# An antibody Fv against a Pseudomonas SMI1/KNR4 family protein

Target sequence: MSKTRVIGTTLSAIASAEKELNRTFPTSFSRWLLANNGRSLGGLVVFPVFDSRDPRKTWDSIVRNYTSGWQAWLENFSQLPERFAPLLPFAEFGTGDYYCFDYDAQGASGEPAVVLWDHETGSARRFADDFEQWLSSVDPAP

Starting Fv sequence: VH: EVTLKESGPALVKPTQTLTLTCTFSGFPLKSEYDGVGWIRQPPGKALEWLANIYAEDVKAYNPSLKNRLTISKDTSKNQVVLTMTNMDPVDTATYYCARSDLSSFDVWGQGTMVTVSS VL: DIQMTQSPSSLSASVGDRVTITCLASEDIRNKLAWYQQKPGKAPKLLIYAAKKLESGVPSRFSGSGSGTDYTLTISSLQPEDFATYYCQQDKDMLFTFGGGTKVEIK

A model of the two together, with the target as the first chain:
């Protein structure tokens, strides 16, 4: 018997992920996670925070993608460590490229800008001023 | 210093229930990202994952064995307990407990050999 | 469920040889792969996590490579203490599947 999926999360789960990453999420991202954690966006994967109410669905979390997946890419580009230090990957589209928060850059809201990190070159380009603008670009639903 | 040690019977009869205890130290099993897992290895065979338990009683089981397995923890004793029902001679193996962190099983117990025979 | 196919099942090599061992996952595991070394009568020892990261205290002659579904463990110059059985293991799906193992024997 399959369990009902859990969409959204709690402040406690968010705080736990932030502690493990030693990063504070942009406020707009935290707000989105509270209501939308684990939500499918078609081919776009926004990494969830782990939520023990639906552990298998949220296992492939932002924390695990940072500590496992992202670290493997760091080994590919070990000569470019400063390009990775301010970046926190939060979403991907199946190409190997990541959307990342850039903690060294801000948009008009004062939140980290969103960059698109290119897995072939190890470089990143600015994509949006913050998570809210990024979300509007990739999820056009009214 | 993280340590884990398995304890339980060396011999079990077919159809009996096996109960194994993992006693650990050096980590508090409080983070949802730290867990304890059980892995077994029949003589001369490959490693087989059995079950994991994390904080807040989050659990995962090997799907092929989940009807036979129960994993639990006793935080007052720093112990994780695995129960496996309806033992059969094919379940003869060395049973390991290990710490599960974000990426791997990074610290293992020495293992305990369990023989299932009449 | 994610299946892990490890090859070869055994190989013979001499001290100083370059040795490669492969694991194929039945689906993309996004680098969520570890490699373990096991000597007879001992518990497995973690060598590599996150596909490519060396565990503390592991010699630099060990390296991991690959991505997606295809992963490789390489020993650049085999030493006498490296004769052991090696296992890969994925944890992308919270089901922690091991490969079948590769026994590395002295030639």
């Amino acid at each position: 018997m399959s369990k009902t999926r859990v969409i959204g999360t709690t402040l406690s789960a968010i705080a736990s992920a932030e502690k493990e990453l030693n990063r504070t999420f942009p406020t707009s991202f935290s707000r989105w996670l509270l209501a939308n954690n684990g939500r499918s966006l078609g081919g776009l994967v926004v990494f969830p925070v782990f939520d023990s109410r639906d552990p298998r669905k949220t296992w492939d979390s932002i924390v695990r993608n940072y500590t496992s997946g992202w670290q493997a890419w760091l080994e590919n580009f070990s000569q470019l460590p400063e390009r990775f230090a301010p970046l926190l990957p939060f979403a991907e589209f199946g190409t190997g490229d990541y959307y990342c928060f850039d903690y060294d850059a801000q948009g008009a809201s004062g939140e980290p800008a969103v960059v698109l990190w290119d897995h072939e070159t190890g470089s990143a380009r600015r994509f949006a001023d913050d998570f809210e603008q990024w979300l509007s670009s990739v999820d056009p639903a009214p | 210093e993280v340590t884990l040690k398995e304890s339980g019977p060396a011999l079990v009869k077919p159809t009996q229930t096996l109960t194994l205890t993992c006693t650990f130290s050096g980590f508090p099993l409080k983070s949802e990202y730290d867990g304890v897992g059980w892995i077994r290895q029949p003589p001369g065979k490959a490693l087989e994952w059995l079950a994991n338990i994390y904080a807040e009683d989050v659990k995962a089981y090997n799907p092929s064995l989940k009807n036979r397995l129960t994993i639990s923890k006793d935080t007052s004793k720093n112990q994780v307990v695995l129960t496996m029902t309806n033992m059969d001679p094919v379940d003869t193996a060395t049973y390991y407990c290990a710490r599960s962190d974000l990426s791997s099983f990074d610290v293992w117990g020495q293992g305990t050999m369990v023989t299932v025979s009449s | 469920d994610i299946q892990m196919t490890q090859s070869p099942s055994s190989l013979s090599a001499s001290v100083g040889d370059r040795v490669t061992i492969t694991c194929l996952a039945s689906e993309d595991i996004r680098n969520k792969l570890a490699w373990y070394q096991q000597k007879p009568g001992k518990a497995p020892k973690l060598l590599i996590y996150a596909a490519k990261k060396l565990e503390s205290g592991v010699p630099s002659r060990f390296s991991g490579s690959g991505s997606g579904t295809d992963y490789t463990l390489t020993i650049s110059s085999l030493q006498p203490e490296d004769f052991a059985t090696y296992y890969c293991q994925q944890d992308k799906d919270m089901l922690f599947t091991f490969g079948g193992g590769t026994k590395v024997e002295i030639k």

The target was an SMI1/KNR4 family protein from Pseudomonas. Its site combined the aromatic loop residues F50 and W59, the charged residues R56, D60, R64 and E92, and a largely helical stretch from V63 to N76. S16 and E20 lay on the side facing VH.

All structures were generated by a model, and the effects on binding were predicted from them rather than measured. Binder residues carry a VH or VL label, and unlabelled residues belong to the target. Numbering is sequential along each chain and follows no antibody scheme. Each round started from the incumbent, the best design up to that point.

## CDR-H3 and the VL loops around R64

Round 1 substituted L to I at VH position 102, in CDR-H3. The leucine had touched E20, V63 and T67, and its backbone had hydrogen-bonded to R64. The substitution appeared beneficial to predicted binding and was carried forward. Isoleucine gave up E20, kept the rest and added packing against R64, while several contacts shifted elsewhere. Branching nearer the backbone may have suited this helical surface.

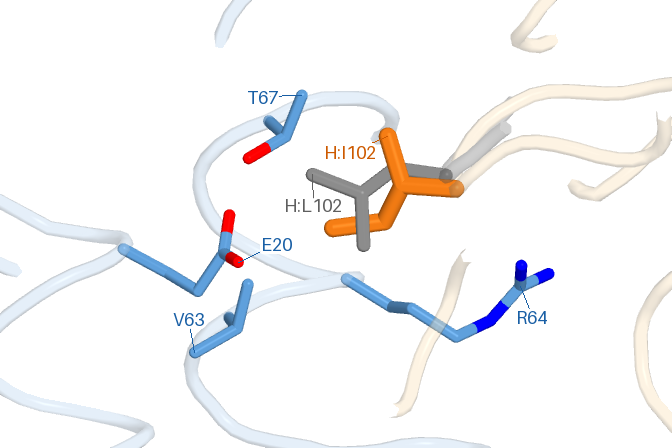
L to I at VH position 102, with the old side chain gray, the new one orange, and target E20, V63, R64 and T67 blue. Here and below, any dashes link polar atoms that lie close in one sampled model; some don't hold up in repeat predictions, and the text doesn't count them.

Round 2 substituted R to K at VL position 30, in CDR-L1. The arginine had formed salt bridges with D60 and E92 and a hydrogen bond to N65. In short, the prediction was far worse, and the incumbent stayed. The variant could not be placed reliably on the target. Since lysine kept the charge, arginine's reach and broad guanidinium group were probably needed to span the acids.

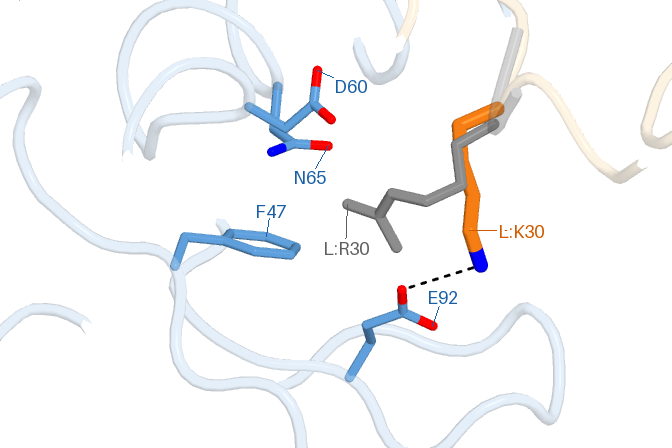
R to K at VL position 30, with target F47, D60, N65 and E92.

Round 3 substituted D to V at VL position 93, in CDR-L3, where aspartate had only grazed W59. Of the two designs, the incumbent was the better predicted binder. Valine also just brushed W59. VH I102 lost its packing on R64 and VL M94 on R56, although contacts with E20, A72 and N76 formed elsewhere. A hydrophobic group may have found too little to bury against here.

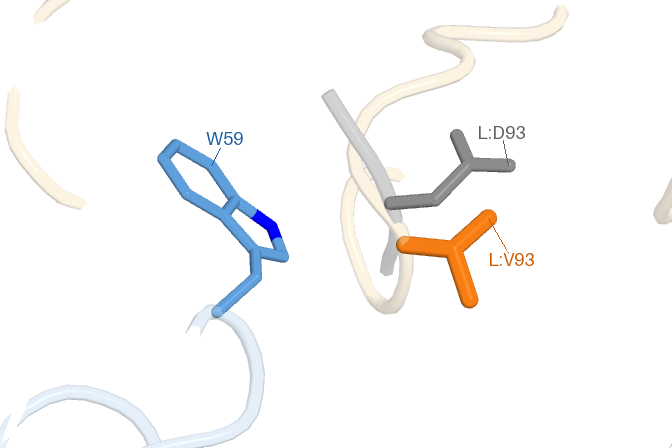
D to V at VL position 93, with target W59.

Round 4 substituted K to F at VL position 32, in CDR-L1. The lysine had paired with D60, lain against R64 and hydrogen-bonded to N65. The predicted effect on binding was favorable, and the variant became the incumbent. The ring rested on R64, N65, S68 and G69, and the VL D93 backbone gained a hydrogen bond to R56. Covering the helix apparently outweighed the lost salt bridge, perhaps because VL R30 already engaged D60.

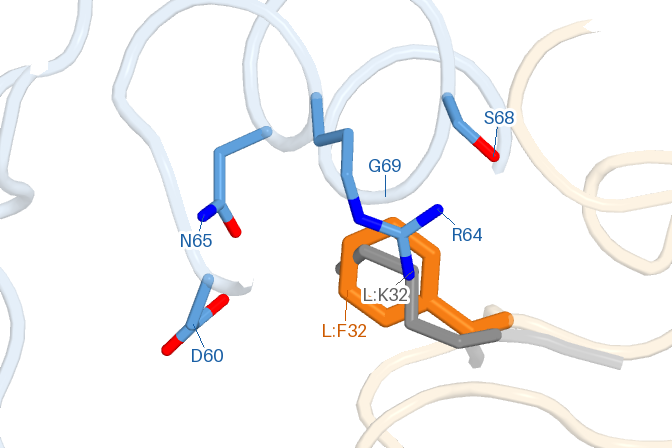
K to F at VL position 32, with target D60, R64, N65, S68 and G69.

## CDR-H1 against F50

Round 5 combined E to P at VH position 32 with Y to F at VH position 33. The glutamate had touched F50, while the tyrosine had contacted F50, W59, V63 and R64 and hydrogen-bonded to S61. The pair appeared beneficial to computed binding and was kept. Proline met E20 and F50, and phenylalanine retained the ring contacts without the S61 bond. Removing an acid near E20, stiffening the loop or shedding a hydroxyl could each have helped, but neither substitution was tested alone.

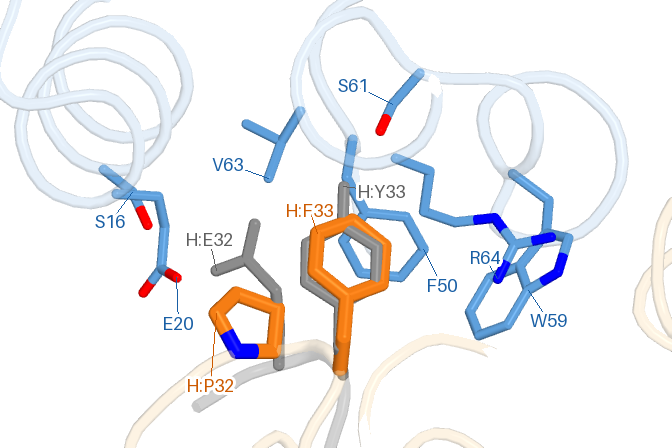
E to P at VH position 32 and Y to F at VH position 33, with target E20, F50, W59, S61, V63 and R64.

## CDR-H3, CDR-L3 and CDR-L1 from P55 to S68

Round 6 combined S to L at VH position 103 with M to I at VL position 94. The serine had skimmed R64 and S68, and the methionine had lain across P55, R56 and W59. The computed verdict was much worse, and both were dropped. No dependable complex emerged, and this round alone could not apportion the loss.

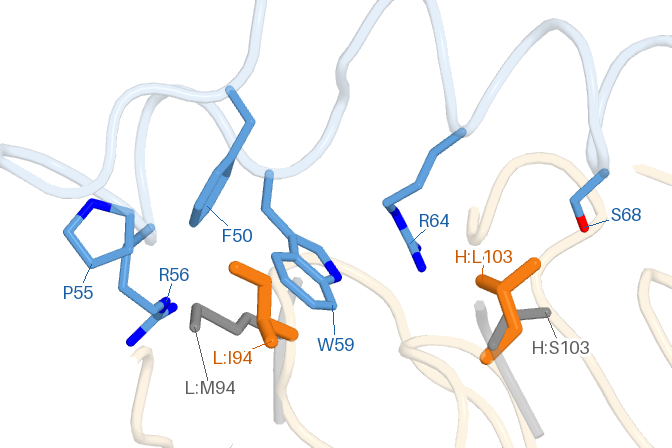
S to L at VH position 103 and M to I at VL position 94, overlaid on the earlier pose, with target P55, R56, W59, R64 and S68.

Round 7 substituted S to L at VH position 103 alone, replacing the serine that skirted R64 and S68. Between variant and incumbent, the prediction strongly preferred the incumbent. Leucine by itself left the binding geometry uncertain. The serine's sparse contacts did not explain this, though there may have been no room for a larger residue.

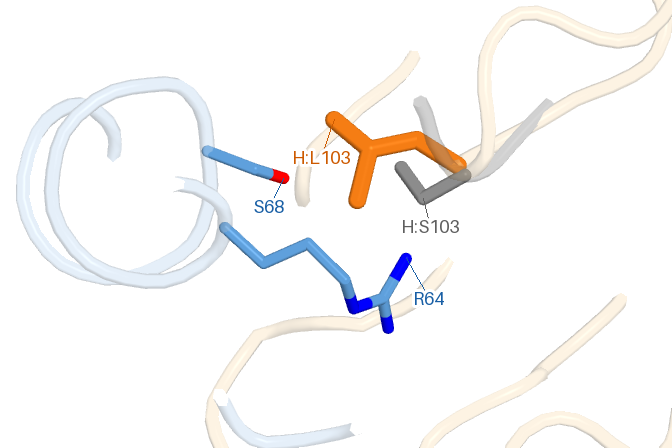
S to L at VH position 103, overlaid on the earlier pose, with target R64 and S68.

Round 8 substituted R to V at VL position 30, where arginine had bridged D60 and E92. The modelled effect on binding was highly unfavorable, and arginine stayed. No trustworthy contacts could be read. Short and uncharged, valine presumably left these acids without their partner.

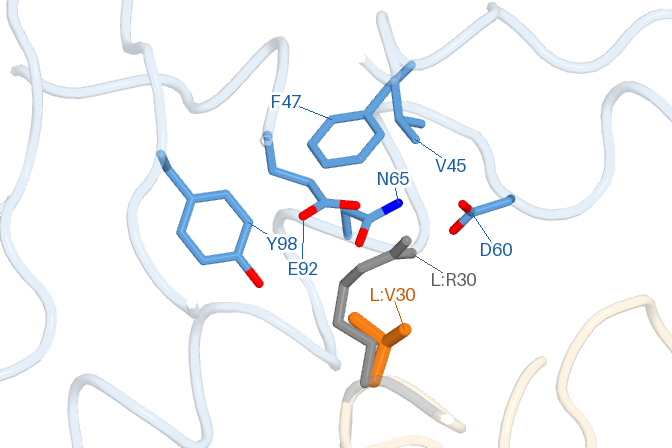
R to V at VL position 30, overlaid on the earlier pose, with target F47, D60, N65 and E92.

Round 9 substituted M to I at VL position 94 alone, where methionine had covered P55, R56 and W59. This appeared severely detrimental to predicted binding and was discarded. The Fv had no well-defined placement. Both residues are hydrophobic, so shape was the likelier cause: a flexible, unbranched chain can follow a surface that a β-branched one cannot.

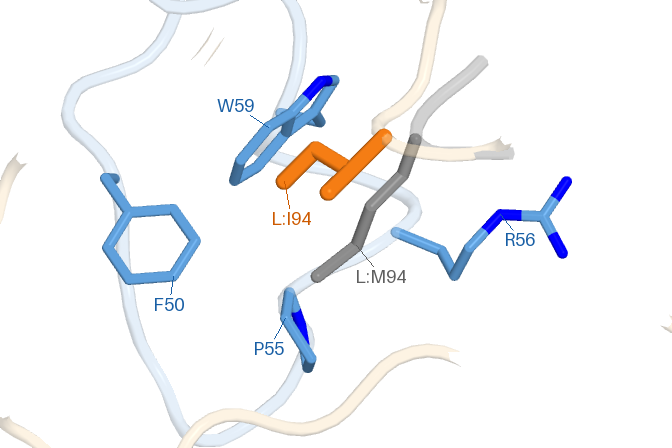
M to I at VL position 94, overlaid on the earlier pose, with target F50, P55, R56 and W59.

Round 10 substituted F to Y at VL position 32, whose ring had rested on R64, N65 and S68. In a word, the prediction was neutral, so phenylalanine remained. Tyrosine packed against D60, R64 and S68 and hydrogen-bonded to D60 and the N65 backbone, while VL D91 lost its backbone bond to R64. The shared ring seemed to be what counted.

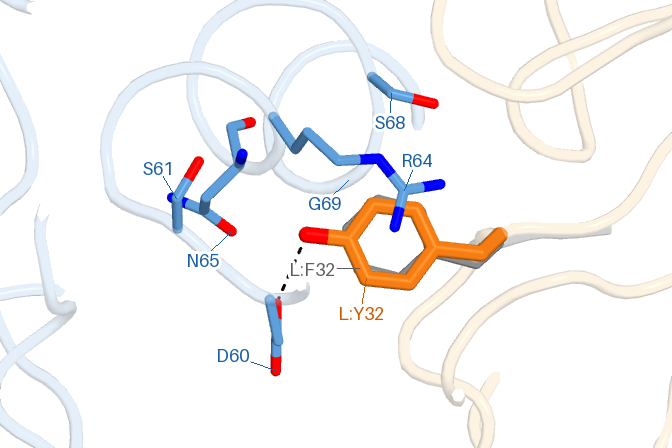
F to Y at VL position 32, with target D60, R64, N65 and S68.

Round 11 combined S to Q at VH position 103 with M to L at VL position 94. Serine had lightly met R64 and S68, and methionine had contacted P55, R56 and W59. Of the two designs, the incumbent was expected to bind far better. The variant's orientation was unresolved. Added bulk in VH or branching in VL would fit the earlier rounds, but their effects were not separated.

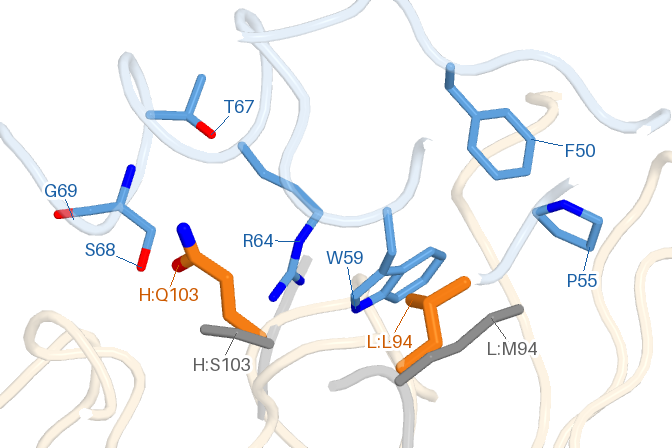
S to Q at VH position 103 and M to L at VL position 94, overlaid on the earlier pose, with target P55, W59, R64 and S68.

## The VL loops from P55 to E75

Round 12 combined K to R at VL position 53, in CDR-L2, with D to N at VL position 91, in CDR-L3. Lysine had paired with E75, and aspartate with R64, its backbone also bonding to W59 and R64. The predicted effect was essentially null, and the incumbent stood. Arginine kept the E75 salt bridge, while asparagine kept the backbone bonds and replaced its salt bridge with a hydrogen bond to R64. The charge at VL position 91 seemed dispensable, though the other substitution or a new salt bridge from VL D1 to R56 could have masked a cost.

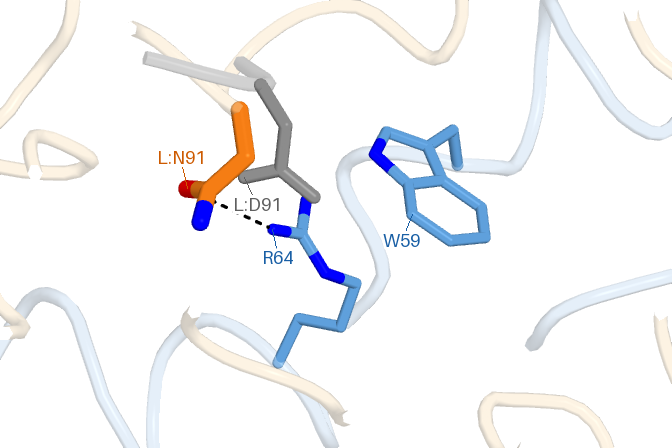
D to N at VL position 91, with target W59 and R64.

Round 13 substituted F to K at VL position 32, exchanging the ring on R64, N65 and S68 for the starting residue. The reversal appeared very detrimental to modelled binding and was not kept. Lysine regained the D60 salt bridge and touched R64, but not N65 or S68. VL N31 also lost its bond to the G69 backbone, and VL S67 its contact with W73, suggesting that the ring helped seat VL along the helix.

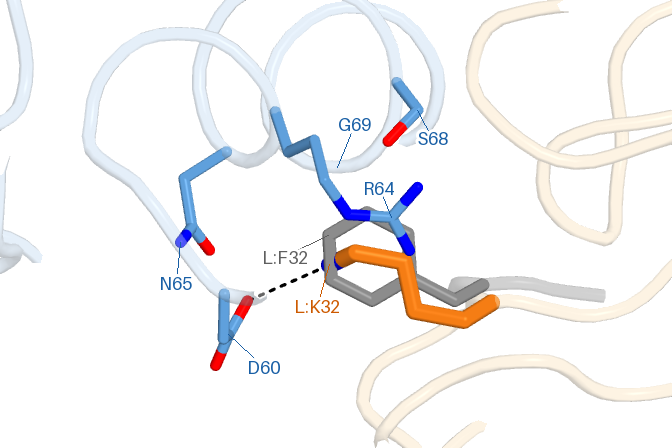
F to K at VL position 32, with target D60, R64, N65, S68 and G69.

Round 14 combined K to N at VL position 92 with M to W at VL position 94. Lysine had only brushed W59, D60 and R64, whereas methionine had packed against P55, R56 and W59. Put briefly, predicted binding was far worse, and the incumbent held. No convincing interface formed. Tryptophan may have been too bulky, but the asparagine could also have been responsible.

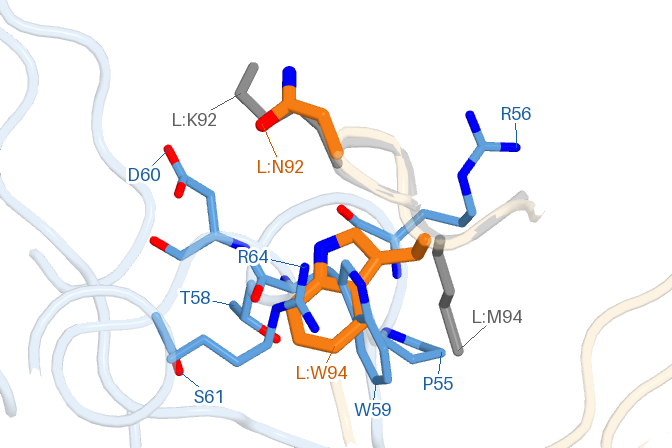
K to N at VL position 92 and M to W at VL position 94, overlaid on the earlier pose, with target P55, R56, W59, D60 and R64.

Round 15 substituted F to Q at VL position 32, where phenylalanine had covered R64, N65 and S68. The better predicted binder of the two was the incumbent. Glutamine hydrogen-bonded to D60 and R64, but VH I102 and VL D91 lost their backbone bonds to R64. Polar contacts again seemed a poor exchange for aromatic packing.

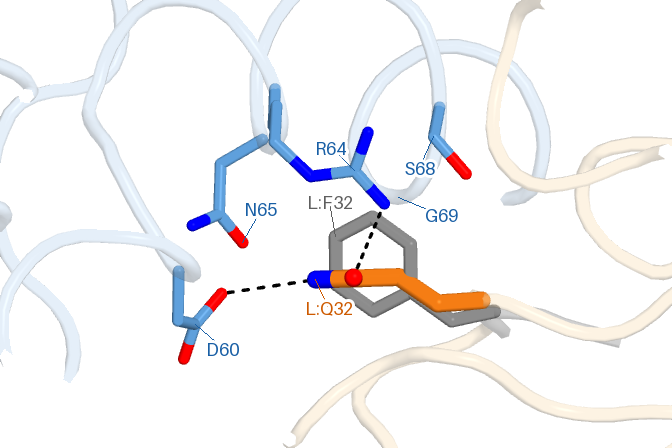
F to Q at VL position 32, with target D60, R64, N65, S68 and G69.

Round 16 substituted K to G at VL position 92, where lysine had marginal contact with W59, D60 and R64. The computed effect on binding was strongly unfavorable, and lysine stayed. The complex could not be modelled with confidence, and such slight contacts did not account for the loss. Glycine may have loosened CDR-L3 or removed useful charge near D60.

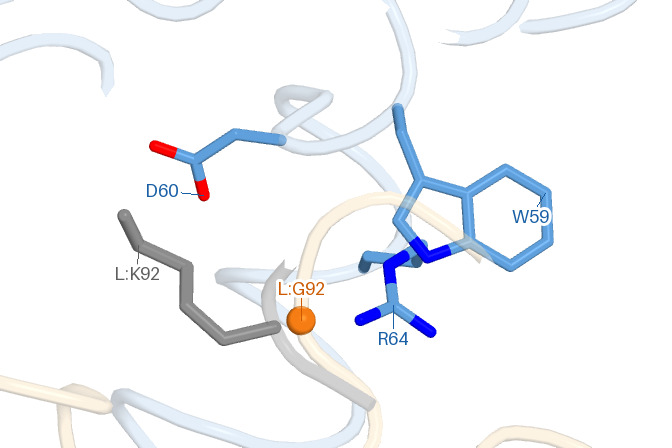
K to G at VL position 92, overlaid on the earlier pose, with target W59, D60 and R64.

## CDR-H2 beside F50 and P55

Round 17 substituted V to Y at VH position 58, where valine had touched F50, S52 and P55. The substitution appeared detrimental to predicted binding and was set aside. Tyrosine reached the same residues, while VH S31 lost its hydrogen bond to E20 and VL K52 gained contact with A72. The larger ring may have nudged the Fv without finding new partners of its own.

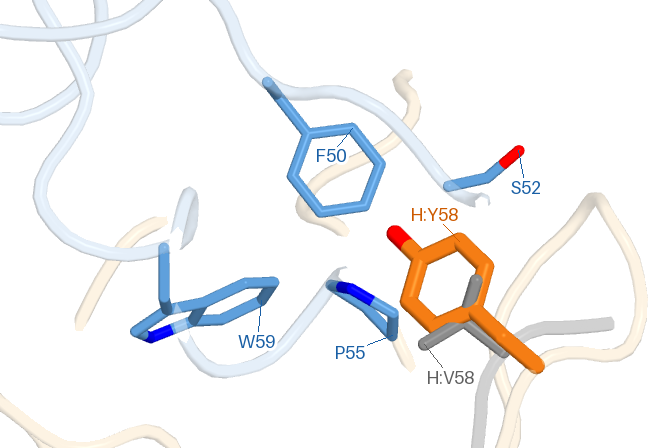
V to Y at VH position 58, with target F50, S52, P55 and W59.

## The whole interface

The best design was the incumbent from round 5, carrying VH P32, VH F33, VH I102 and VL F32. It had a confidently modelled interface and was predicted to bind far better than the starting Fv.

Final Fv sequence: VH: EVTLKESGPALVKPTQTLTLTCTFSGFPLKSPFDGVGWIRQPPGKALEWLANIYAEDVKAYNPSLKNRLTISKDTSKNQVVLTMTNMDPVDTATYYCARSDISSFDVWGQGTMVTVSS VL: DIQMTQSPSSLSASVGDRVTITCLASEDIRNFLAWYQQKPGKAPKLLIYAAKKLESGVPSRFSGSGSGTDYTLTISSLQPEDFATYYCQQDKDMLFTFGGGTKVEIK

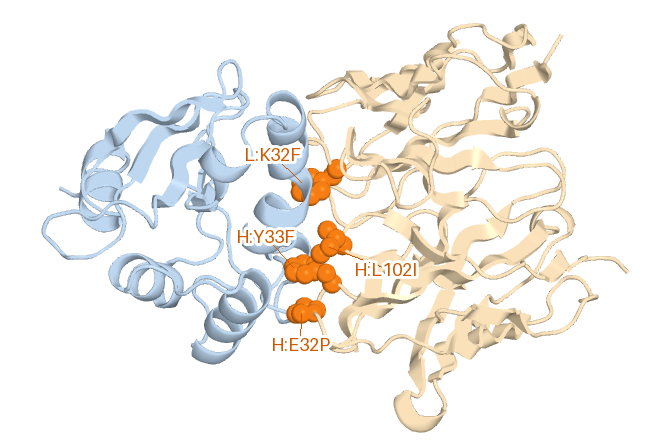
The final complex, with the target pale blue, the binder pale orange, and side chains that differ from the start as orange spheres.

The predictions favored arginine at VL position 30 to span D60 and E92, an aromatic ring (F or Y) at VL position 32 against the R64 to S68 helix, and methionine at VL position 94 across P55, R56 and W59. In VH, they favored proline and phenylalanine together at positions 32 and 33, beside F50. They also preferred isoleucine to leucine at VH position 102, although its clear contact in the final model was a backbone bond to R64. Conservative substitutions at VL positions 53 and 91 were tolerated as a pair.

The predictions argued against lysine or valine at VL position 30, lysine or glutamine at VL position 32, isoleucine at VL position 94 and tyrosine at VH position 58. Residues that scarcely met the target were not free to vary either: the models preferred small serine to leucine at VH position 103, lysine to glycine at VL position 92, and polar aspartate to valine at VL position 93.